Binder design against Piso0_005636

The target is the Piso0_005636 protein from Pichia sorbitophila.

Target sequence: MSSYSTVKATNWRFVELGRVVLINNKDLGAIVEIIDQRRVLIDGPKIQRQAIALTKVVLTPIVLPNLPRGARTGTVTKKWAAADIDAKWAATAWSKKLASRQRRADLTDFERFQVLVLKKQRRYAVKKAIAKA

Starting minibinder sequence: HRRVFEFFLSRNERGEYYLYIYVREEDDESGDYDPLYIIKITREQAYDPRAIRRLVEYYVRLANQ

Predicted complex (target, then binder):
């Protein structure tokens, strides 16, 4: 296993400054500060700067290089665009799986909406029938 | 009913490596747990999946005693 030191450290995802993390199975942010043993401060162009528990993030293989501790949102956004993070994420098999699942879920939500509309129509018809009786 | 153990690795600005181990009940979705164990590990251990697996298994057994 250690007979030669190949650069396969991509399997090793550390909690560290600049690590891009996934939250809510859809949103990306970068760790800008390790607050304590439980929480990190994350920020990104499509999320609000927020503290979040380490148990609620999923580490991605993507790291923003040279991100200073406590970087402001403007700095994070600039470095995010410069490093082309959105393109790097879109190229991953992981993001493609998430996009596929989201498309199926959106269809399910549409189907659930149609069912809800039909249920309201049935309830109304039943209420009208009872009132006439 | 079943306890779920989660772990992750950290590297701080000083180049120090830690293994964090958490435990929760299978149906607990609060997501706000204190770590059960925080173990300082060497760089060699942090990059060795077998070493990490052995450490996690050891502390899981310890927690289940």

All structures here are predicted, and every change in binding is a computational model's judgment of them rather than a measurement.

1. Changing the binder's arginine 11 to tryptophan, aspartate 32 to glutamate and proline 35 to tyrosine makes it less likely to bind than the start, by the model. Arg11, on the first strand, forms a salt bridge with target Glu16, while binder Asp32 pairs with target Arg38. The variant has no reliable placement. Losing the arginine's charge may matter, but the mutations cannot be separated.

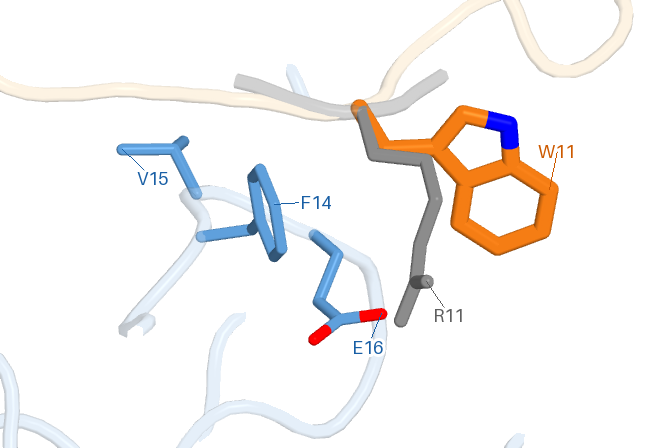
Arginine 11 to tryptophan on the earlier pose, with the old side chain gray, the new one orange, and target Phe14, Val15 and Glu16 blue. Throughout, dashed lines are the polar contacts of just the one model drawn; only those that persist from model to model count as bonds in the text.

2. With phenylalanine 8 to asparagine, serine 10 to asparagine and arginine 50 to tyrosine, the model finds binding less likely than for the start. The binder's first strand rests Phe8 and Ser10 against target Val15, whereas its helical Arg50 has no consistent partner. The new contacts are uncertain, but polar amides probably cover a valine poorly.

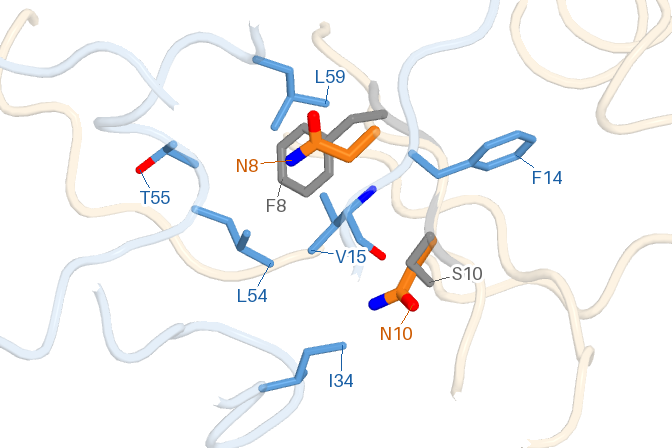
Phenylalanine 8 and serine 10 to asparagine, overlaid on the earlier pose near target Val15, Leu54 and Leu59.

3. Alanine 46 to tryptophan and proline 49 to arginine lower the predicted likelihood of binding. In the starting binder's helices, Ala46 meets target Phe14 and Pro49 meets target Trp12. The model cannot settle the variant in place, perhaps because large side chains crowd these rings.

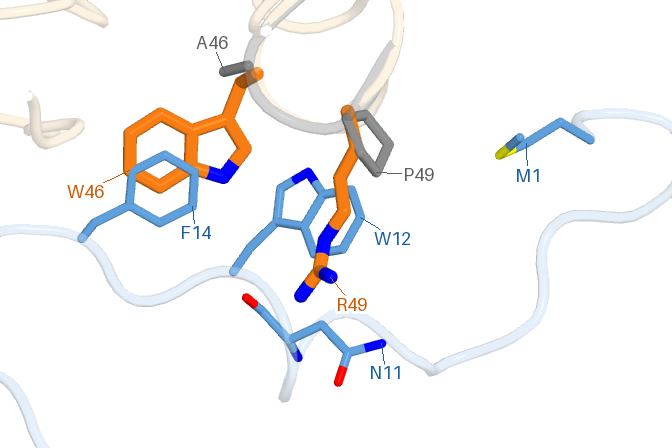
Proline 49 to arginine and alanine 46 to tryptophan, on the earlier pose beside target Trp12 and Phe14.

4. A design with arginine 11 to methionine and serine 30 to tryptophan is less likely to bind, by the model. Methionine cannot keep the salt bridge to target Glu16. Binder Ser30, in a loop, hydrogen-bonds through its backbone to target Lys56, and a bulky ring might disturb that loop, though no dependable pose confirms it.

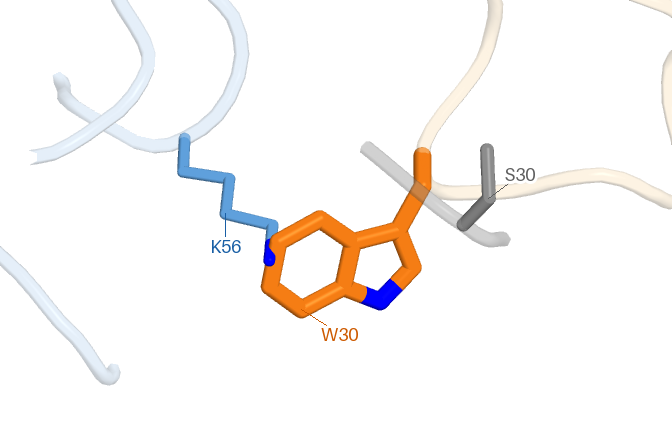
Serine 30 to tryptophan, on the earlier pose near target Lys56.

5. Mutating tyrosine 17 to glycine and proline 49 to phenylalanine leaves binding less likely in the model. Tyr17, on the binder's second strand, lies against target Phe14, and binder Pro49 against target Trp12. The variant's position is unresolved. Glycine removes the ring and may also loosen the strand.

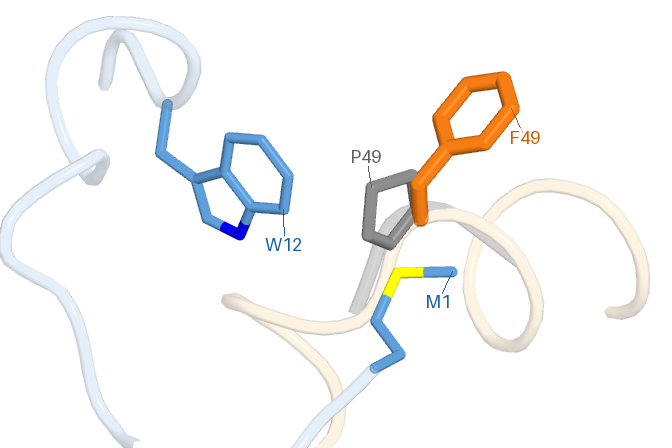
Proline 49 to phenylalanine, on the earlier pose with target Met1 and Trp12.

6. Glutamate 13 to isoleucine, glycine 31 to glutamate and aspartate 48 to valine give a design the model rates less likely to bind. All sit in binder loops. Glu13 pairs with target Arg69, the Gly31 backbone hydrogen-bonds to target Thr55, and binder Asp48 has no lasting contact. Without a trustworthy new pose, the lost charge pair and lost glycine flexibility remain possible explanations.

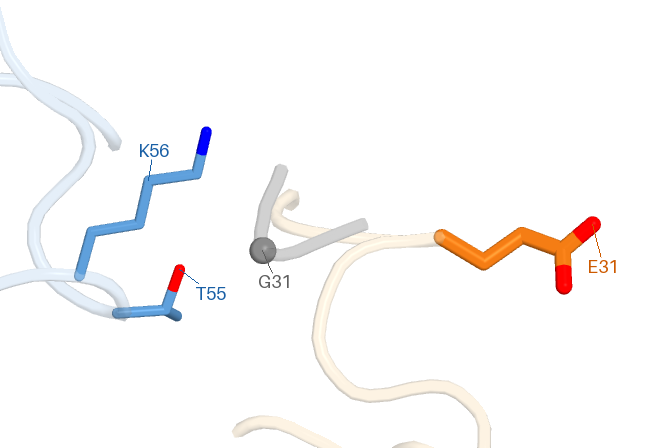
Glycine 31 to glutamate, on the earlier pose beside target Thr55 and Lys56.

7. After leucine 9 to valine and alanine 46 to tryptophan, binding is predicted to be less likely, so the start remains the running best. Both original residues touch target Phe14, and binder Leu9 also pairs backbones with target Val15. No clear pose emerges. Valine may reach too little of the ring, or tryptophan may crowd it.

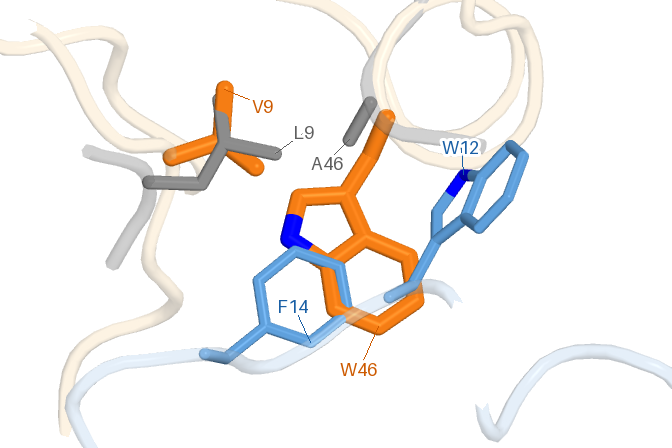
Leucine 9 to valine and alanine 46 to tryptophan, on the earlier pose near target Trp12 and Phe14.

8. Tyrosine 20 to tryptophan, isoleucine 38 to alanine and arginine 53 to leucine make the design far more likely to bind, by the model, and it becomes the running best. On the second strand, Trp20 keeps tyrosine's contact with target Gln37 and adds Leu54, while binder Ala38 gives up isoleucine's contact with that glutamine. Helical Leu53 reaches target Trp12, where arginine had no stable partner. Binder Glu6 and Phe7 also gain target Lys8 and Thr10, respectively. Broader hydrophobic packing plausibly helps, though no single mutation can take the credit.

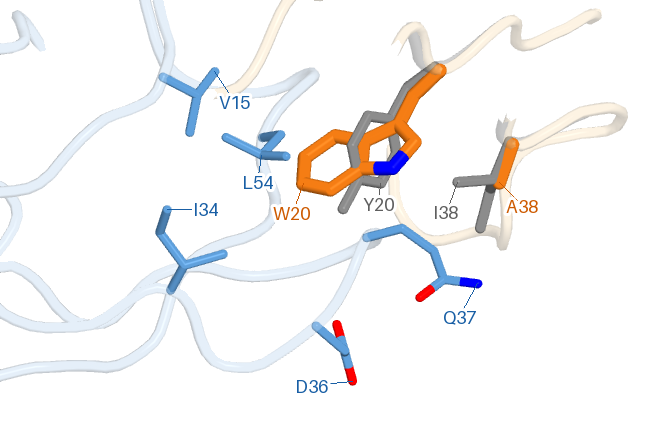
Tyrosine 20 to tryptophan and isoleucine 38 to alanine near target Gln37 and Leu54, with the old binder overlaid on the new pose.

9. With phenylalanine 8 to histidine and tyrosine 17 to asparagine, the model judges binding far less likely. In the running best, Phe8 sits among target Val15, Leu54, Thr55 and Leu59, and binder Tyr17 covers target Phe14. The variant cannot be placed reliably; more polar side chains probably suit these largely hydrophobic surfaces poorly.

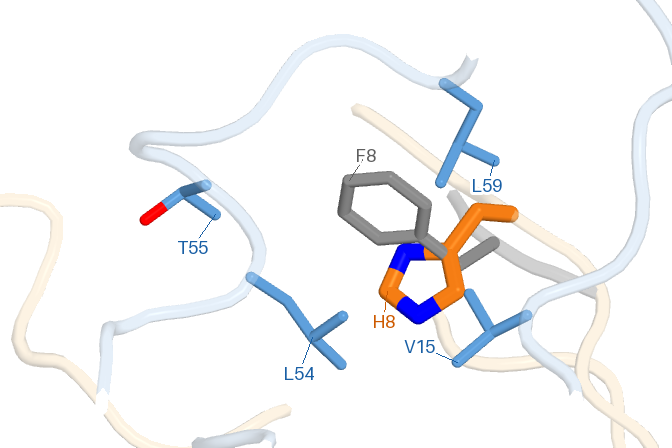
Phenylalanine 8 to histidine, on the earlier pose among target Val15, Leu54, Thr55 and Leu59.

10. Leucine 9 to serine, aspartate 32 to proline and proline 35 to phenylalanine sharply reduce the modelled likelihood of binding. Binder Leu9 contacts target Trp12 and Phe14, binder Asp32 pairs with target Arg38, and binder Pro35 touches target Gln37. The new arrangement is uncertain. Lost packing, lost charge and altered backbone geometry could each contribute.

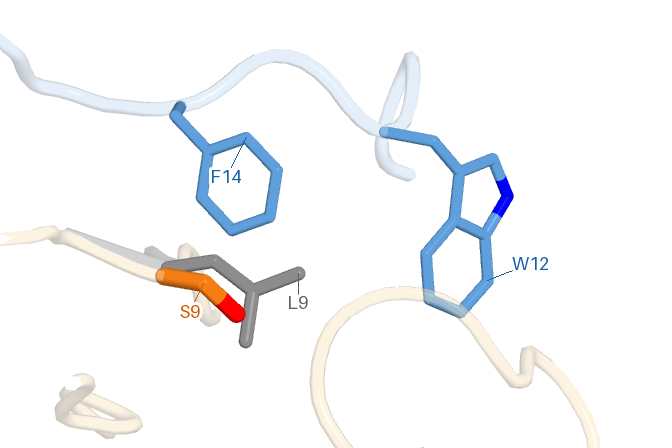
Leucine 9 to serine, on the earlier pose beside target Trp12 and Phe14.

11. Changing glutamate 6 to lysine and glutamate 13 to aspartate makes binding more likely, by the model, and both mutations carry forward. First-strand position 6 trades its salt bridge with target Lys8 for packing against target Thr55 and a hydrogen bond to that residue's backbone. Binder Asp13 still pairs with target Arg69, while binder Asp32 switches from target Arg38 to Lys56. A salt bridge can apparently be given up when other contacts replace it.

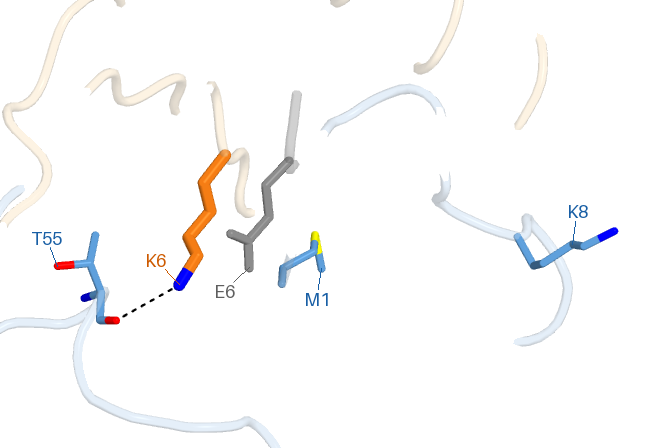
Glutamate 6 to lysine, with target Met1, Lys8 and Thr55.

12. Serine 10 to valine, aspartate 13 to glutamate and leucine 53 to tryptophan yield a new running best, predicted to be more likely to bind. Binder Val10 presses against target Val15, which serine was only grazing. Leu53 in the preceding binder merely brushes target Tyr4 and Val7, whereas its tryptophan replacement rests on target Val7 and Trp12. The restored Glu13 keeps the bridge to target Arg69, so fuller nonpolar packing seems the likelier explanation.

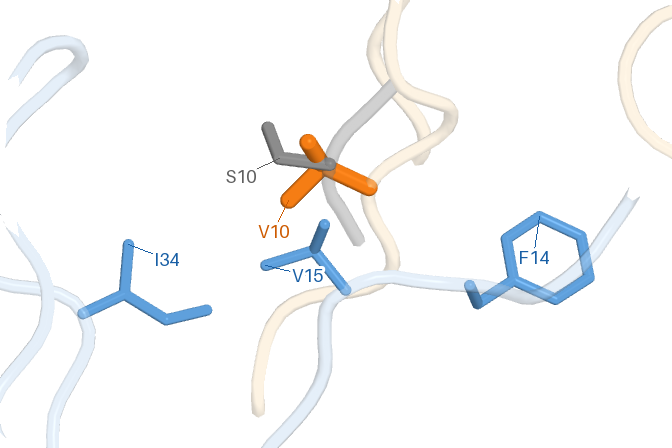
Serine 10 to valine, with target Phe14, Val15 and Ile34.

13. A design carrying arginine 3 to serine and tyrosine 33 to threonine is far less likely to bind, by the model. Binder Arg3 pairs backbones with target Tyr4 and Thr6, which serine fails to maintain. Loop residue Tyr33 leans on target Thr55, while threonine only skims target Gln37 and Arg38. The pose shifts and binder Phe5 loses its backbone bond to target Thr6, suggesting that side chains help hold the strand pairing in place.

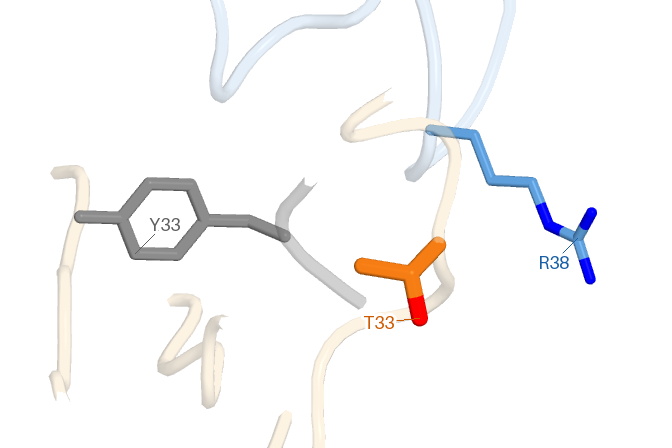
Tyrosine 33 to threonine near target Arg38, with the old binder overlaid on the new pose.

14. For lysine 6 to methionine, tyrosine 33 to phenylalanine and tryptophan 53 to glutamate, the model finds binding less likely. Binder Met6 and Phe33 both still touch target Thr55, but methionine cannot donate lysine's hydrogen bond. Binder Glu53 loses hold of target Val7 and Trp12, a nonpolar patch that presumably disfavors a carboxylate.

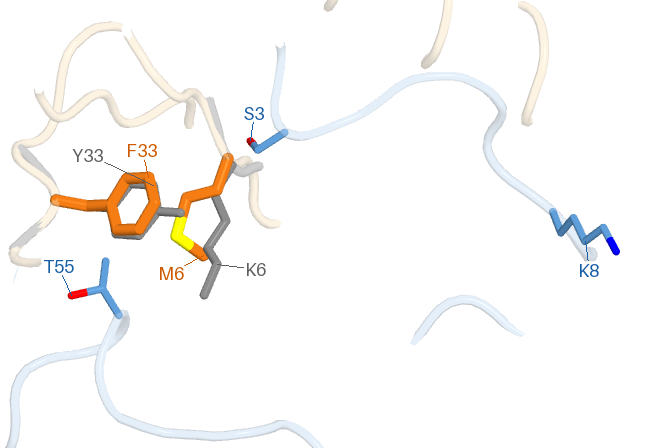
Lysine 6 to methionine and tyrosine 33 to phenylalanine, with target Lys8 and Thr55.

15. Valine 4 to tryptophan with tryptophan 20 to serine makes predicted binding much less likely. Binder Trp20 spans target Ile34, Asp36, Gln37 and Leu54, whereas serine scarcely reaches the glutamine. First-strand position 4 moves from target Lys8 to Tyr4, and the shifted binder loses backbone bonds to target Thr6. The added ring evidently does not make up for the one removed.

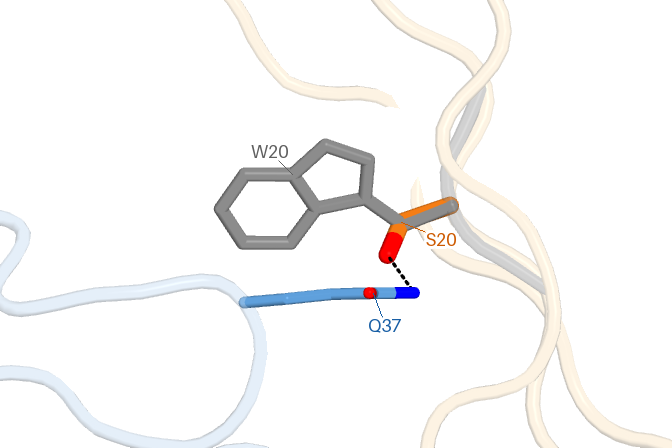
Tryptophan 20 to serine near target Gln37, with the old binder overlaid on the new pose.

16. Mutating tyrosine 22 to leucine and tyrosine 33 to histidine leaves the design far less likely to bind, according to the model. Second-strand Tyr22 lies against target Gln37 and Thr55 and hydrogen-bonds to the glutamine's backbone; leucine, shorter and without a hydroxyl, makes only glancing contact. Binder His33 still meets target Thr55, which points toward position 22 without isolating it.

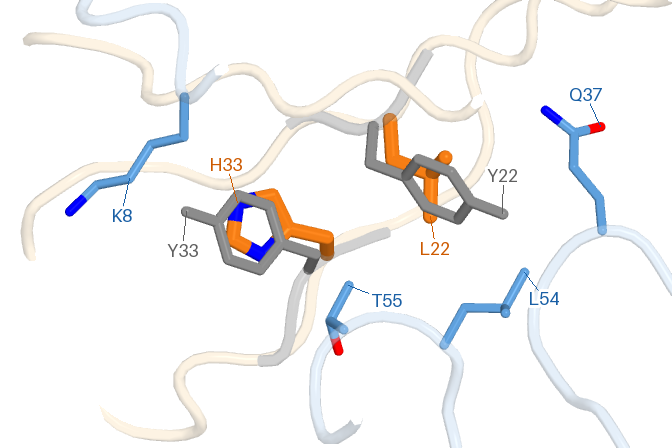
Tyrosine 22 to leucine and tyrosine 33 to histidine, with target Gln37, Leu54 and Thr55.

17. With arginine 3 to tryptophan, phenylalanine 5 to methionine and valine 10 to asparagine, binding becomes far less likely in the model. The binder adopts a different pose, in which positions 3 and 5 no longer pair with the backbone of target Tyr4, Thr6 and Lys8. Binder Asn10 hydrogen-bonds to the backbone of target Val15 in place of valine's packing. The lost strand pairing is a plausible cause.

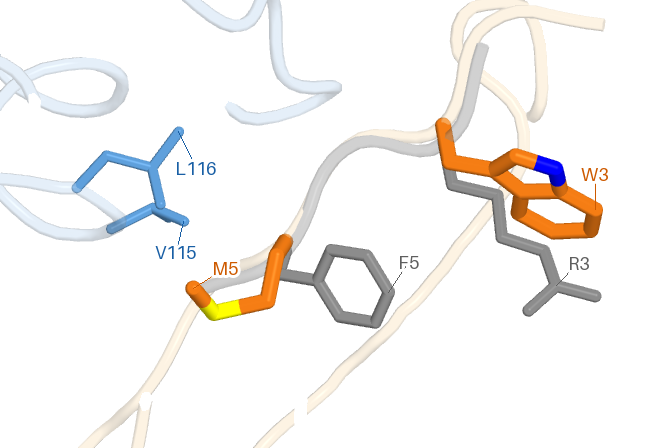
Phenylalanine 5 to methionine and arginine 3 to tryptophan, with target Val115 and Leu116 and the old binder overlaid on the new pose.

Design 12 is the best overall, far more likely to bind than the start, by the model. Its net mutations are glutamate 6 to lysine, serine 10 to valine, tyrosine 20 to tryptophan, isoleucine 38 to alanine and arginine 53 to tryptophan.

Final sequence: HRRVFKFFLVRNERGEYYLWIYVREEDDESGDYDPLYAIKITREQAYDPRAIWRLVEYYVRLANQ

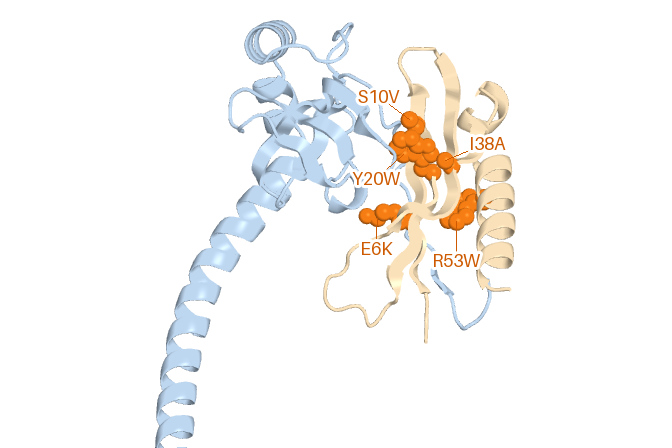
The final complex, with the target pale blue, the binder pale orange and side chains that differ from the start as orange spheres.

The predictions favor a binder whose first strand pairs with the target's backbone, through Arg3 and Phe5 along target Tyr4 to Lys8, and through binder Leu9 and Arg11 at target Val15. They also favor hydrophobic cover: binder Phe8 and Val10 over target Val15, binder Leu9 and Tyr17 over target Phe14, and large aromatics at binder positions 20 and 53. Favored polar contacts join binder Lys6 and Tyr22 to the target's backbone, and binder Arg11 and an acid at position 13 to target Glu16 and Arg69, respectively.

Because the mutations come in groups, advice on single positions is inferred. The predictions disfavor small or polar replacements for the hydrophobic anchors, bulky residues at binder positions 46 and 49, and changes that unseat the first strand.